The nanobody covers a patch of a lumazine-binding protein from Desulfatibacillum where a helix lies beside a β-strand. Charged and polar side chains mix with hydrophobic ones across this surface, and the strand also offers backbone groups for hydrogen bonding. Every structure and binding outcome described here comes from computation rather than measurement.

Target sequence: MADNAQDLEMIKETVQNYFDGMYYGDVARLEKAFHAEAFLFGHFHGKFSHMPASGFFKMVASAPSLESKGEPFDMEILTIDVTGQVAAVKVRDVYMKMQFFDYLSLAKVDGEWKIVNKTYHHD

Starting nanobody: QVQLVESGGGSVQAGGSLRLSCVASGDTSSLKVMGWFRQAPGKEREGVAALRTRSGSTYYADSVKGRFTVSLDNAKNTVYLQMNSLKPEDTALYYCAASSYGLSLEAPARLWGYWGQGTQVTVSA

Predicted starting complex, target first:
Amino acid sequence: MADNAQDLEMIKETVQNYFDGMYYGDVARLEKAFHAEAFLFGHFHGKFSHMPASGFFKMVASAPSLESKGEPFDMEILTIDVTGQVAAVKVRDVYMKMQFFDYLSLAKVDGEWKIVNKTYHHD
Amino acid sequence: QVQLVESGGGSVQAGGSLRLSCVASGDTSSLKVMGWFRQAPGKEREGVAALRTRSGSTYYADSVKGRFTVSLDNAKNTVYLQMNSLKPEDTALYYCAASSYGLSLEAPARLWGYWGQGTQVTVSA
Repeated sequence: MADNAQDLEMIKETVQNYFDGMYYGDVARLEKAFHAEAFLFGHFHGKFSHMPASGFFKMVASAPSLESKGEPFDMEILTIDVTGQVAAVKVRDVYMKMQFFDYLSLAKVDGEWKIVNKTYHHD
Repeated sequence: QVQLVESGGGSVQAGGSLRLSCVASGDTSSLKVMGWFRQAPGKEREGVAALRTRSGSTYYADSVKGRFTVSLDNAKNTVYLQMNSLKPEDTALYYCAASSYGLSLEAPARLWGYWGQGTQVTVSA
């Protein structure tokens, strides 16, 4: 029974907060989307890197937002796979003029769906 | 909170054209993507074309690329699907769909929150 409509709606909302946080440079939305202990791992400019979510929030806050630069909103969910209180979500987003593919791991914690890990690749 | 109503379906011979319309009403300012799905008998509903409402970017299934064009008239809250060079395999019930979330055309149909009732397109050989 992977068809809990409420869970799917909450996951979409969490992922949309992640997208909006990046697009508007809105750390509060990012904090709402990510678990406080979340980590990010991925490849950036050919180098494997990792950071806690708080480091990602600082990076987002340190530059003008995509919205302020007039960039188009170009971020979308590709798949959601839910099992019980955990989920995997694949997304595509354009950030810093690069196309990223993210694999987001989510868990339901205290009634809320939170991103606990992001792995990423950019073209 | 969003209602979608399709029109423009019908029967044509192969090689013909049709234009589908979908009028959106209600809280349409929240929509991030609008598009078209289709379902042939015995098959699952599949994405055909989508348009991101903010950027205007368009996306198409490989099977219709170059033949179909999706467009949006913001003043009328109406999304169109222009279907040219129609083939018998395009025969299906066509649905307008929309979401308040950024969804890929390839995302499973059940993730899309708003649906019309469908309009039939039949293409005879």

Numbering runs sequentially along each chain and follows no antibody scheme. The target's helical face includes L8, E9, K12, E13 and Q16, and its strand runs from M75 to I80. The nanobody starts with CDR3 against both, and with CDR2 near target E76 and Y24. All substitutions are in the nanobody, and each round is compared with the parent sequence, the best design up to that point.

## Round 1: positions 101 and 104

Y101->A and S104->F, both in CDR3, are predicted to weaken binding. In the parent, Y101 lies along the target helix and hydrogen-bonds to E9, while S104 sits against target E76 and L78 and pairs its backbone with I77. The variant cannot be placed reliably on the target. Losing a broad ring and crowding the strand are both plausible causes.

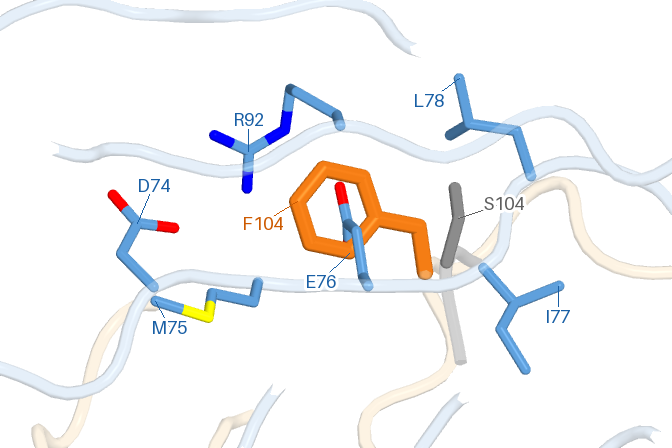
S104->F, overlaid on the parent's pose near target E76, I77 and L78, with the old side chain gray, the new one orange and target residues blue. Only one of the repeated predictions is pictured each time, with dashes for its possible hydrogen bonds; the description keeps to bonds found in a majority of the models.

## Round 2: positions 52 and 110

With R52->V in CDR2 and R110->K in CDR3, the modelled interaction gets weaker. The parent's R52 forms a salt bridge with target E76, which a short, neutral valine cannot reproduce, whereas R110 has no lasting contact. That makes position 52 the likelier cause, though the variant's pose is too uncertain to confirm it.

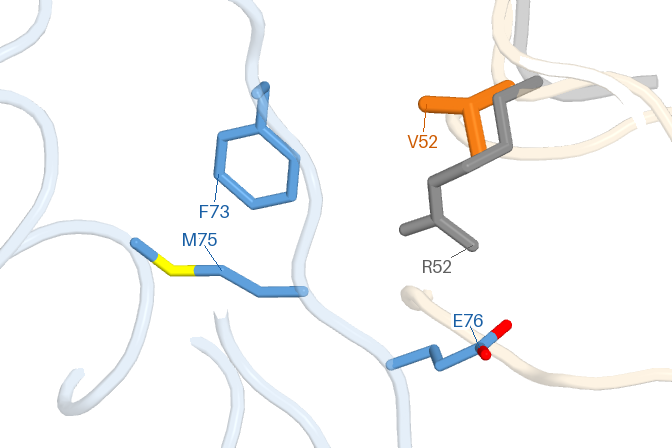
R52->V beside target F73, M75 and E76.

## Round 3: positions 101 and 103

The CDR3 pair Y101->F and L103->H is expected to hurt. Phenylalanine lacks the hydroxyl that can hydrogen-bond to target E9, and histidine puts a polar ring where leucine rests on the hydrophobic target I77. No dependable pose emerges, and either substitution could be responsible.

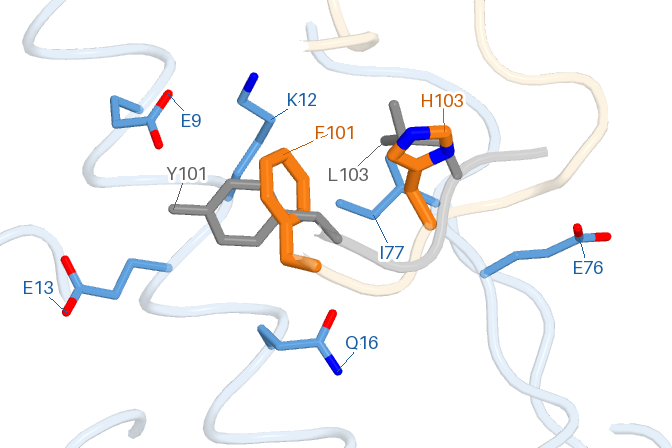
Y101->F and L103->H, overlaid on the parent's pose near target E9, K12, E13, Q16 and I77.

## Round 4: position 99

S99->D in CDR3 is predicted to strengthen binding greatly. The serine makes no consistent contact, but the aspartate forms a salt bridge with target K12, which apparently outweighs the like charge of target E9 nearby. The loop also adjusts: binder P108 and L111 settle against target T79, while Y101 lets go of target E9 and G102 loses its backbone hydrogen bond to target Q16. D99 is carried forward.

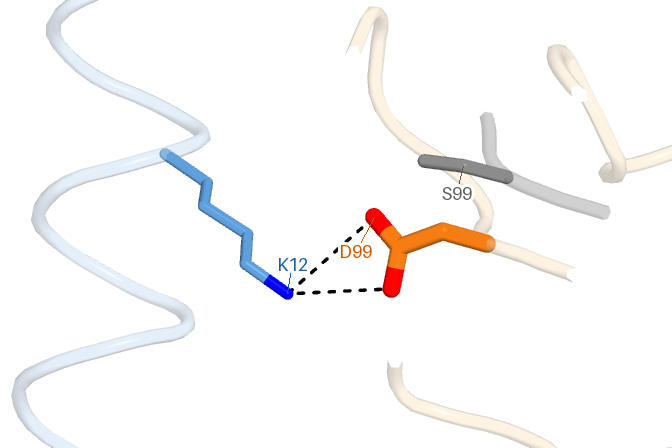
S99->D beside target K12.

## Round 5: positions 99 and 110

Combining the reversal D99->S with R110->K makes the modelled interaction much weaker. The salt bridge to target K12 disappears, as does a hydrogen bond that R110 makes to the backbone of target I80 in this parent. Packing on target T79 goes too. Binder Y101 regains target E9 and binder Y59 reaches target D74, without making up the loss. This supports the value of D99, although the lysine may share the blame.

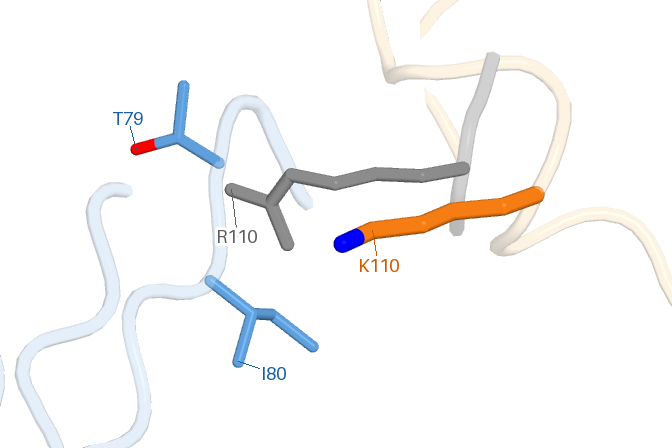
R110->K near target T79 and I80.

## Round 6: positions 102, 105, 106 and 107

Together, G102->R, L105->F, E106->Q and A107->L in CDR3 are expected to hurt. R102 reaches target F19 and F73 and hydrogen-bonds to the backbone of F73 and M75, and L107 leans on target L78. F105 only grazes the target, and Q106 stays clear. Meanwhile, binder P108 and L111 leave target T79, and R110 loses its bond to target I80. Gains at one end of the strand may be costing the grip at the other.

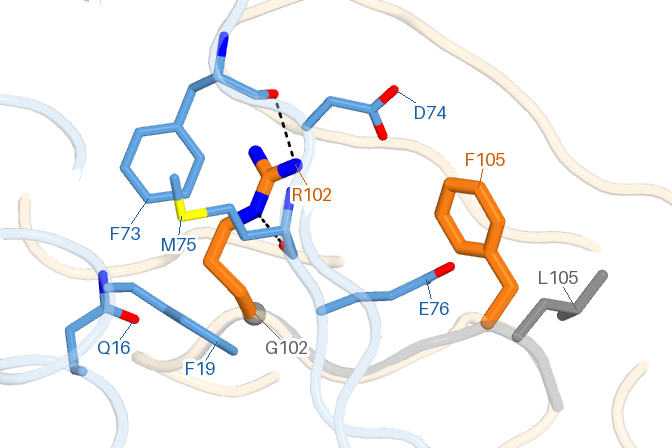
G102->R and L105->F near target F19, F73, M75 and E76.

## Round 7: positions 54 and 102

The modelled interaction gets stronger with R54->G in CDR2 and G102->K in CDR3. By now R54 only brushes target Y24, so glycine gives up little. K102 keeps the backbone pairing with target I77 and adds packing on target F73, presumably through the lysine's hydrocarbon stem, though binder P108 eases off target T79. The credit cannot be divided, and both substitutions enter the parent sequence.

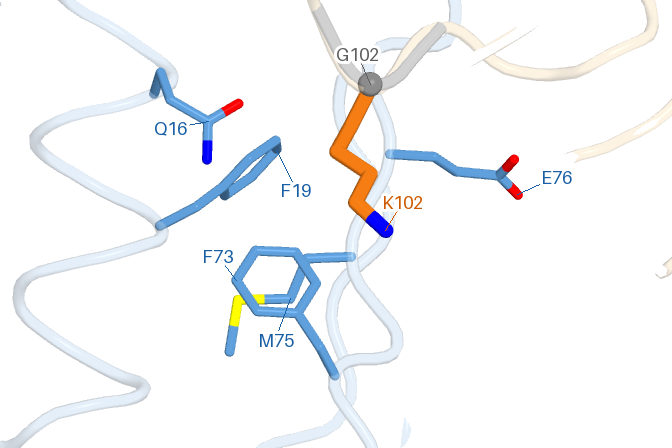
G102->K near target Q16, F19, F73, M75 and E76.

## Round 8: position 52

R52->F in CDR2 is predicted to weaken binding sharply. The ring still touches target E76, but the salt bridge is gone, and the return of binder P108 to target T79 does not compensate. As this is the only substitution, it is good evidence that E76 needs a positive partner more than it needs bulk.

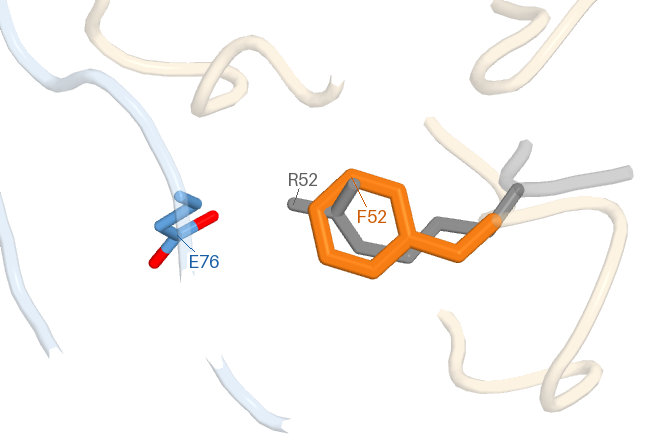
R52->F beside target E76.

## Round 9: position 111

On its own, L111->S in CDR3 is expected to hurt badly. Serine preserves the backbone hydrogen bond to target K12 but loses the leucine's packing on target T79 and I80. Contact with target E76 also shifts from binder S104 to K102. A small polar side chain probably leaves this largely hydrophobic spot uncovered.

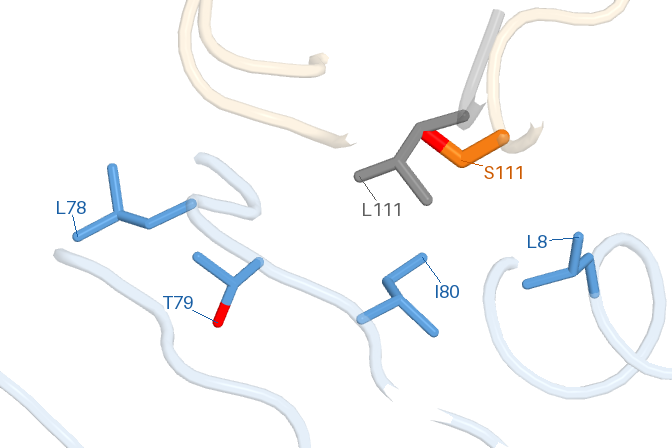
L111->S near target L8, L78, T79 and I80.

## Round 10: positions 101, 107, 110 and 111

Y101->H, A107->V, R110->E and L111->F, all in CDR3, leave the modelled interaction weaker. Hydrophobic contact actually spreads: V107 lies along target I77 to I80, and F111 touches target L8, K12, I80 and V82. However, H101 loses the packing and hydrogen bond that Y101 makes with target E13 in this parent. E110 rests on target L8 and gives up the bond to the I80 backbone, for which a carboxylate has no hydrogen to donate. These polar losses may outweigh the added packing.

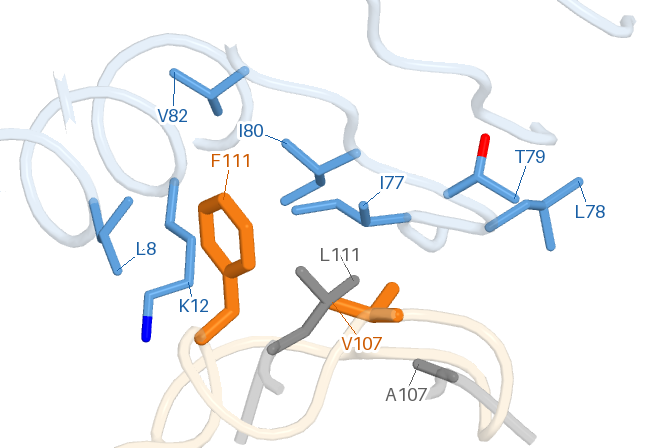
L111->F and A107->V near target L8, K12, I77 to I80 and V82.

## Round 11: position 104

A large drop in predicted binding follows S104->K in CDR3. Like serine, lysine sits against target E76 and L78 and pairs its backbone with I77, so the contacts do not explain the result. It forms no salt bridge with E76, and one possibility is that a long, charged side chain fits poorly so close to the strand.

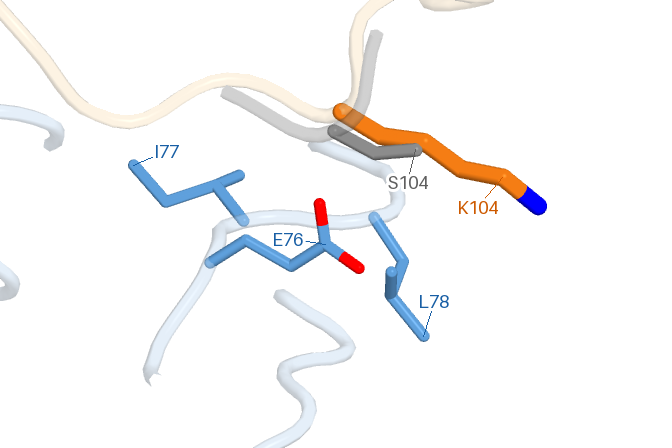
S104->K against target E76, I77 and L78.

## Round 12: positions 101, 104, 108 and 113

The CDR3 substitutions Y101->F, S104->R, P108->K and G113->H are predicted to weaken binding considerably. F101 stays on the target helix but cannot hydrogen-bond to E13. K108 loses the proline's light touch on the strand, while H113 gains packing and a hydrogen bond at target E9. R104 keeps the serine's contacts, just as lysine does in round 11, which makes it a suspect without proving it responsible.

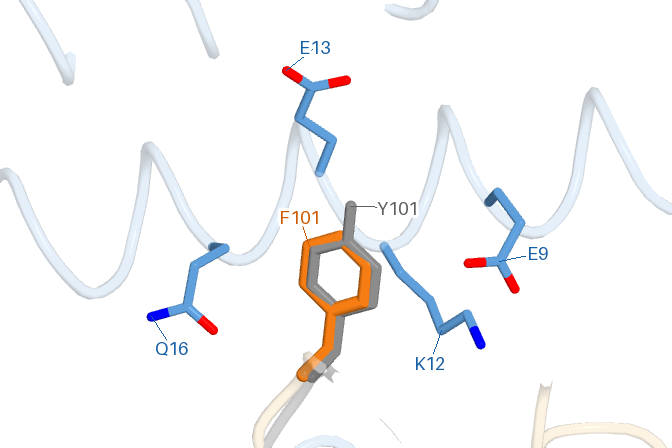
Y101->F against target E9, K12, E13 and Q16.

## Round 13: positions 102, 106, 108 and 110

K102->N, E106->R, P108->S and R110->Y in CDR3 are expected to help. N102 retains the contacts with target F73 and I77, adds packing on F19, and hydrogen-bonds to Q16 through both side chain and backbone. Its compact amide seems well suited to that glutamine. Y110 maintains the bond to the target I80 backbone, while R106 and S108 make no lasting contact. Binder Y101 loses its hydrogen bond to target E13, and L111 leaves target T79. N102 is the most visible gain, but it is not tested alone, and the whole set is carried forward.

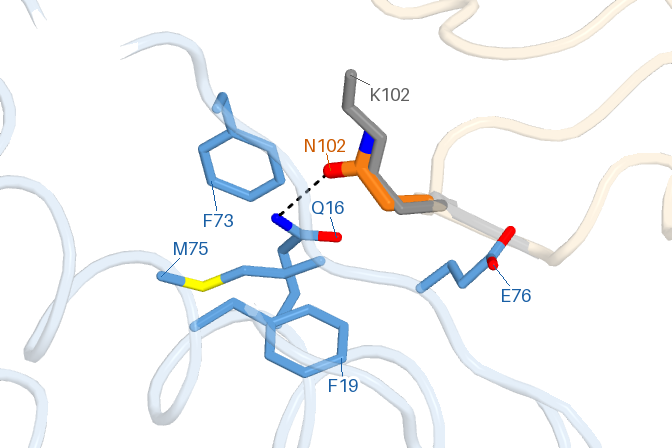
K102->N near target Q16, F19, F73, M75 and E76.

## Round 14: positions 32, 103, 104 and 110

With K32->L in CDR1 and L103->P, S104->Y and Y110->F in CDR3, the modelled interaction becomes far weaker. No trustworthy pose remains, so explanations rest on the parent, where K32 only skims target Q16. Proline could distort the stretch that pairs with target I77, tyrosine could crowd the strand, and F110 lacks the hydroxyl to bond with the target I80 backbone.

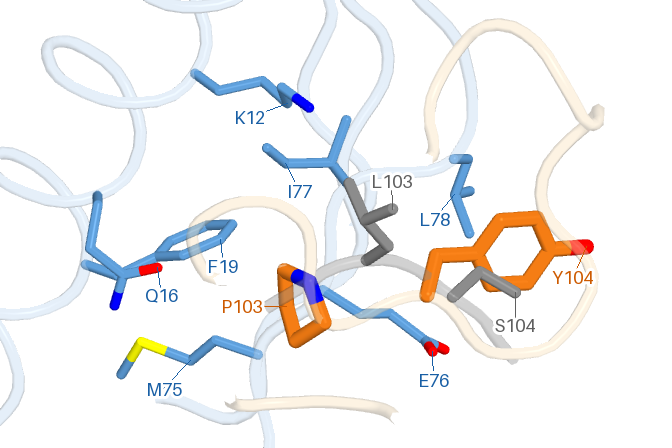
S104->Y and L103->P, overlaid on the parent's pose near target Q16, E76, I77 and L78.

## Round 15: positions 52 and 101

R52->W in CDR2 and Y101->R in CDR3 are expected to hurt severely. Tryptophan cannot supply the salt bridge to target E76. Arginine replaces a ring lying across target K12, E13 and Q16 with a positive charge that K12 may repel. The variant's placement is uncertain, but the outcome agrees with earlier replacements at both positions.

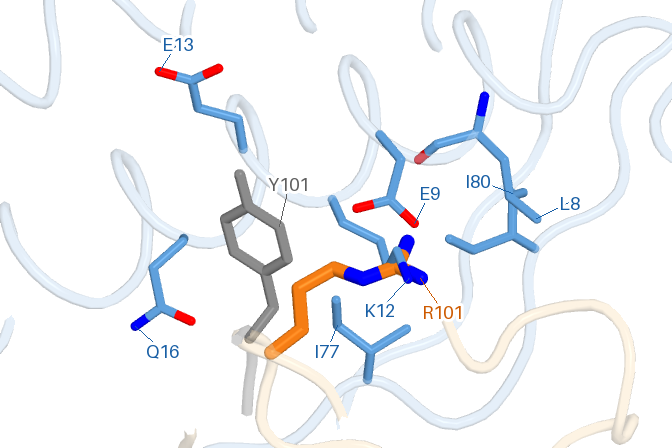
Y101->R, overlaid on the parent's pose near target E9, K12, E13 and Q16.

## The resulting design

The best design comes from round 13 and differs from the start by R54->G, S99->D, G102->N, E106->R, P108->S and R110->Y. Its predicted binding is far stronger than the start's, and its interface is modelled with confidence.

Final nanobody: QVQLVESGGGSVQAGGSLRLSCVASGDTSSLKVMGWFRQAPGKEREGVAALRTGSGSTYYADSVKGRFTVSLDNAKNTVYLQMNSLKPEDTALYYCAADSYNLSLRASAYLWGYWGQGTQVTVSA

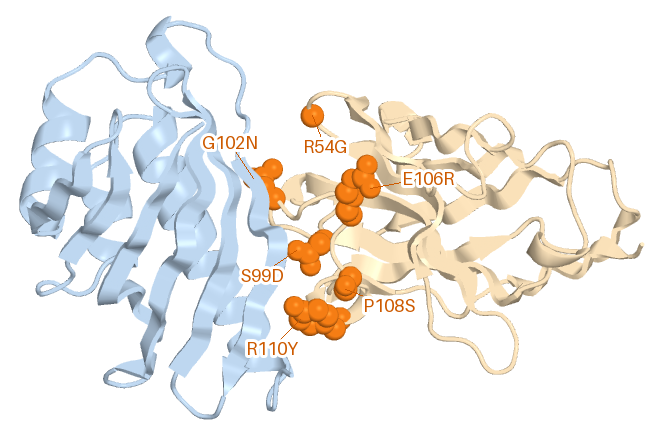
The whole final complex, with the target pale blue, the nanobody pale orange and side chains that differ from the start as orange spheres.

## What this target wants

The predictions favor charged partners for both helix and strand: aspartate at binder position 99 for target K12, and arginine at 52 for target E76. They also favor leucine at 111, covering target I80 and L8. Each of these choices is supported by a single substitution.

Along the strand, the preferred designs pair the backbone of binder positions 102 and 104 with target I77, with L103 packed on that residue and a small serine at 104. Evidence from combined substitutions favors tyrosine at 101 across the helix, asparagine at 102 against target Q16, F19 and F73, and a hydrogen-bond donor such as tyrosine or arginine at 110 for the target I80 backbone.

The predictions argue against neutral replacements at 52, long or bulky side chains at 104, a small polar residue at 111, and added packing that comes at the expense of these anchors.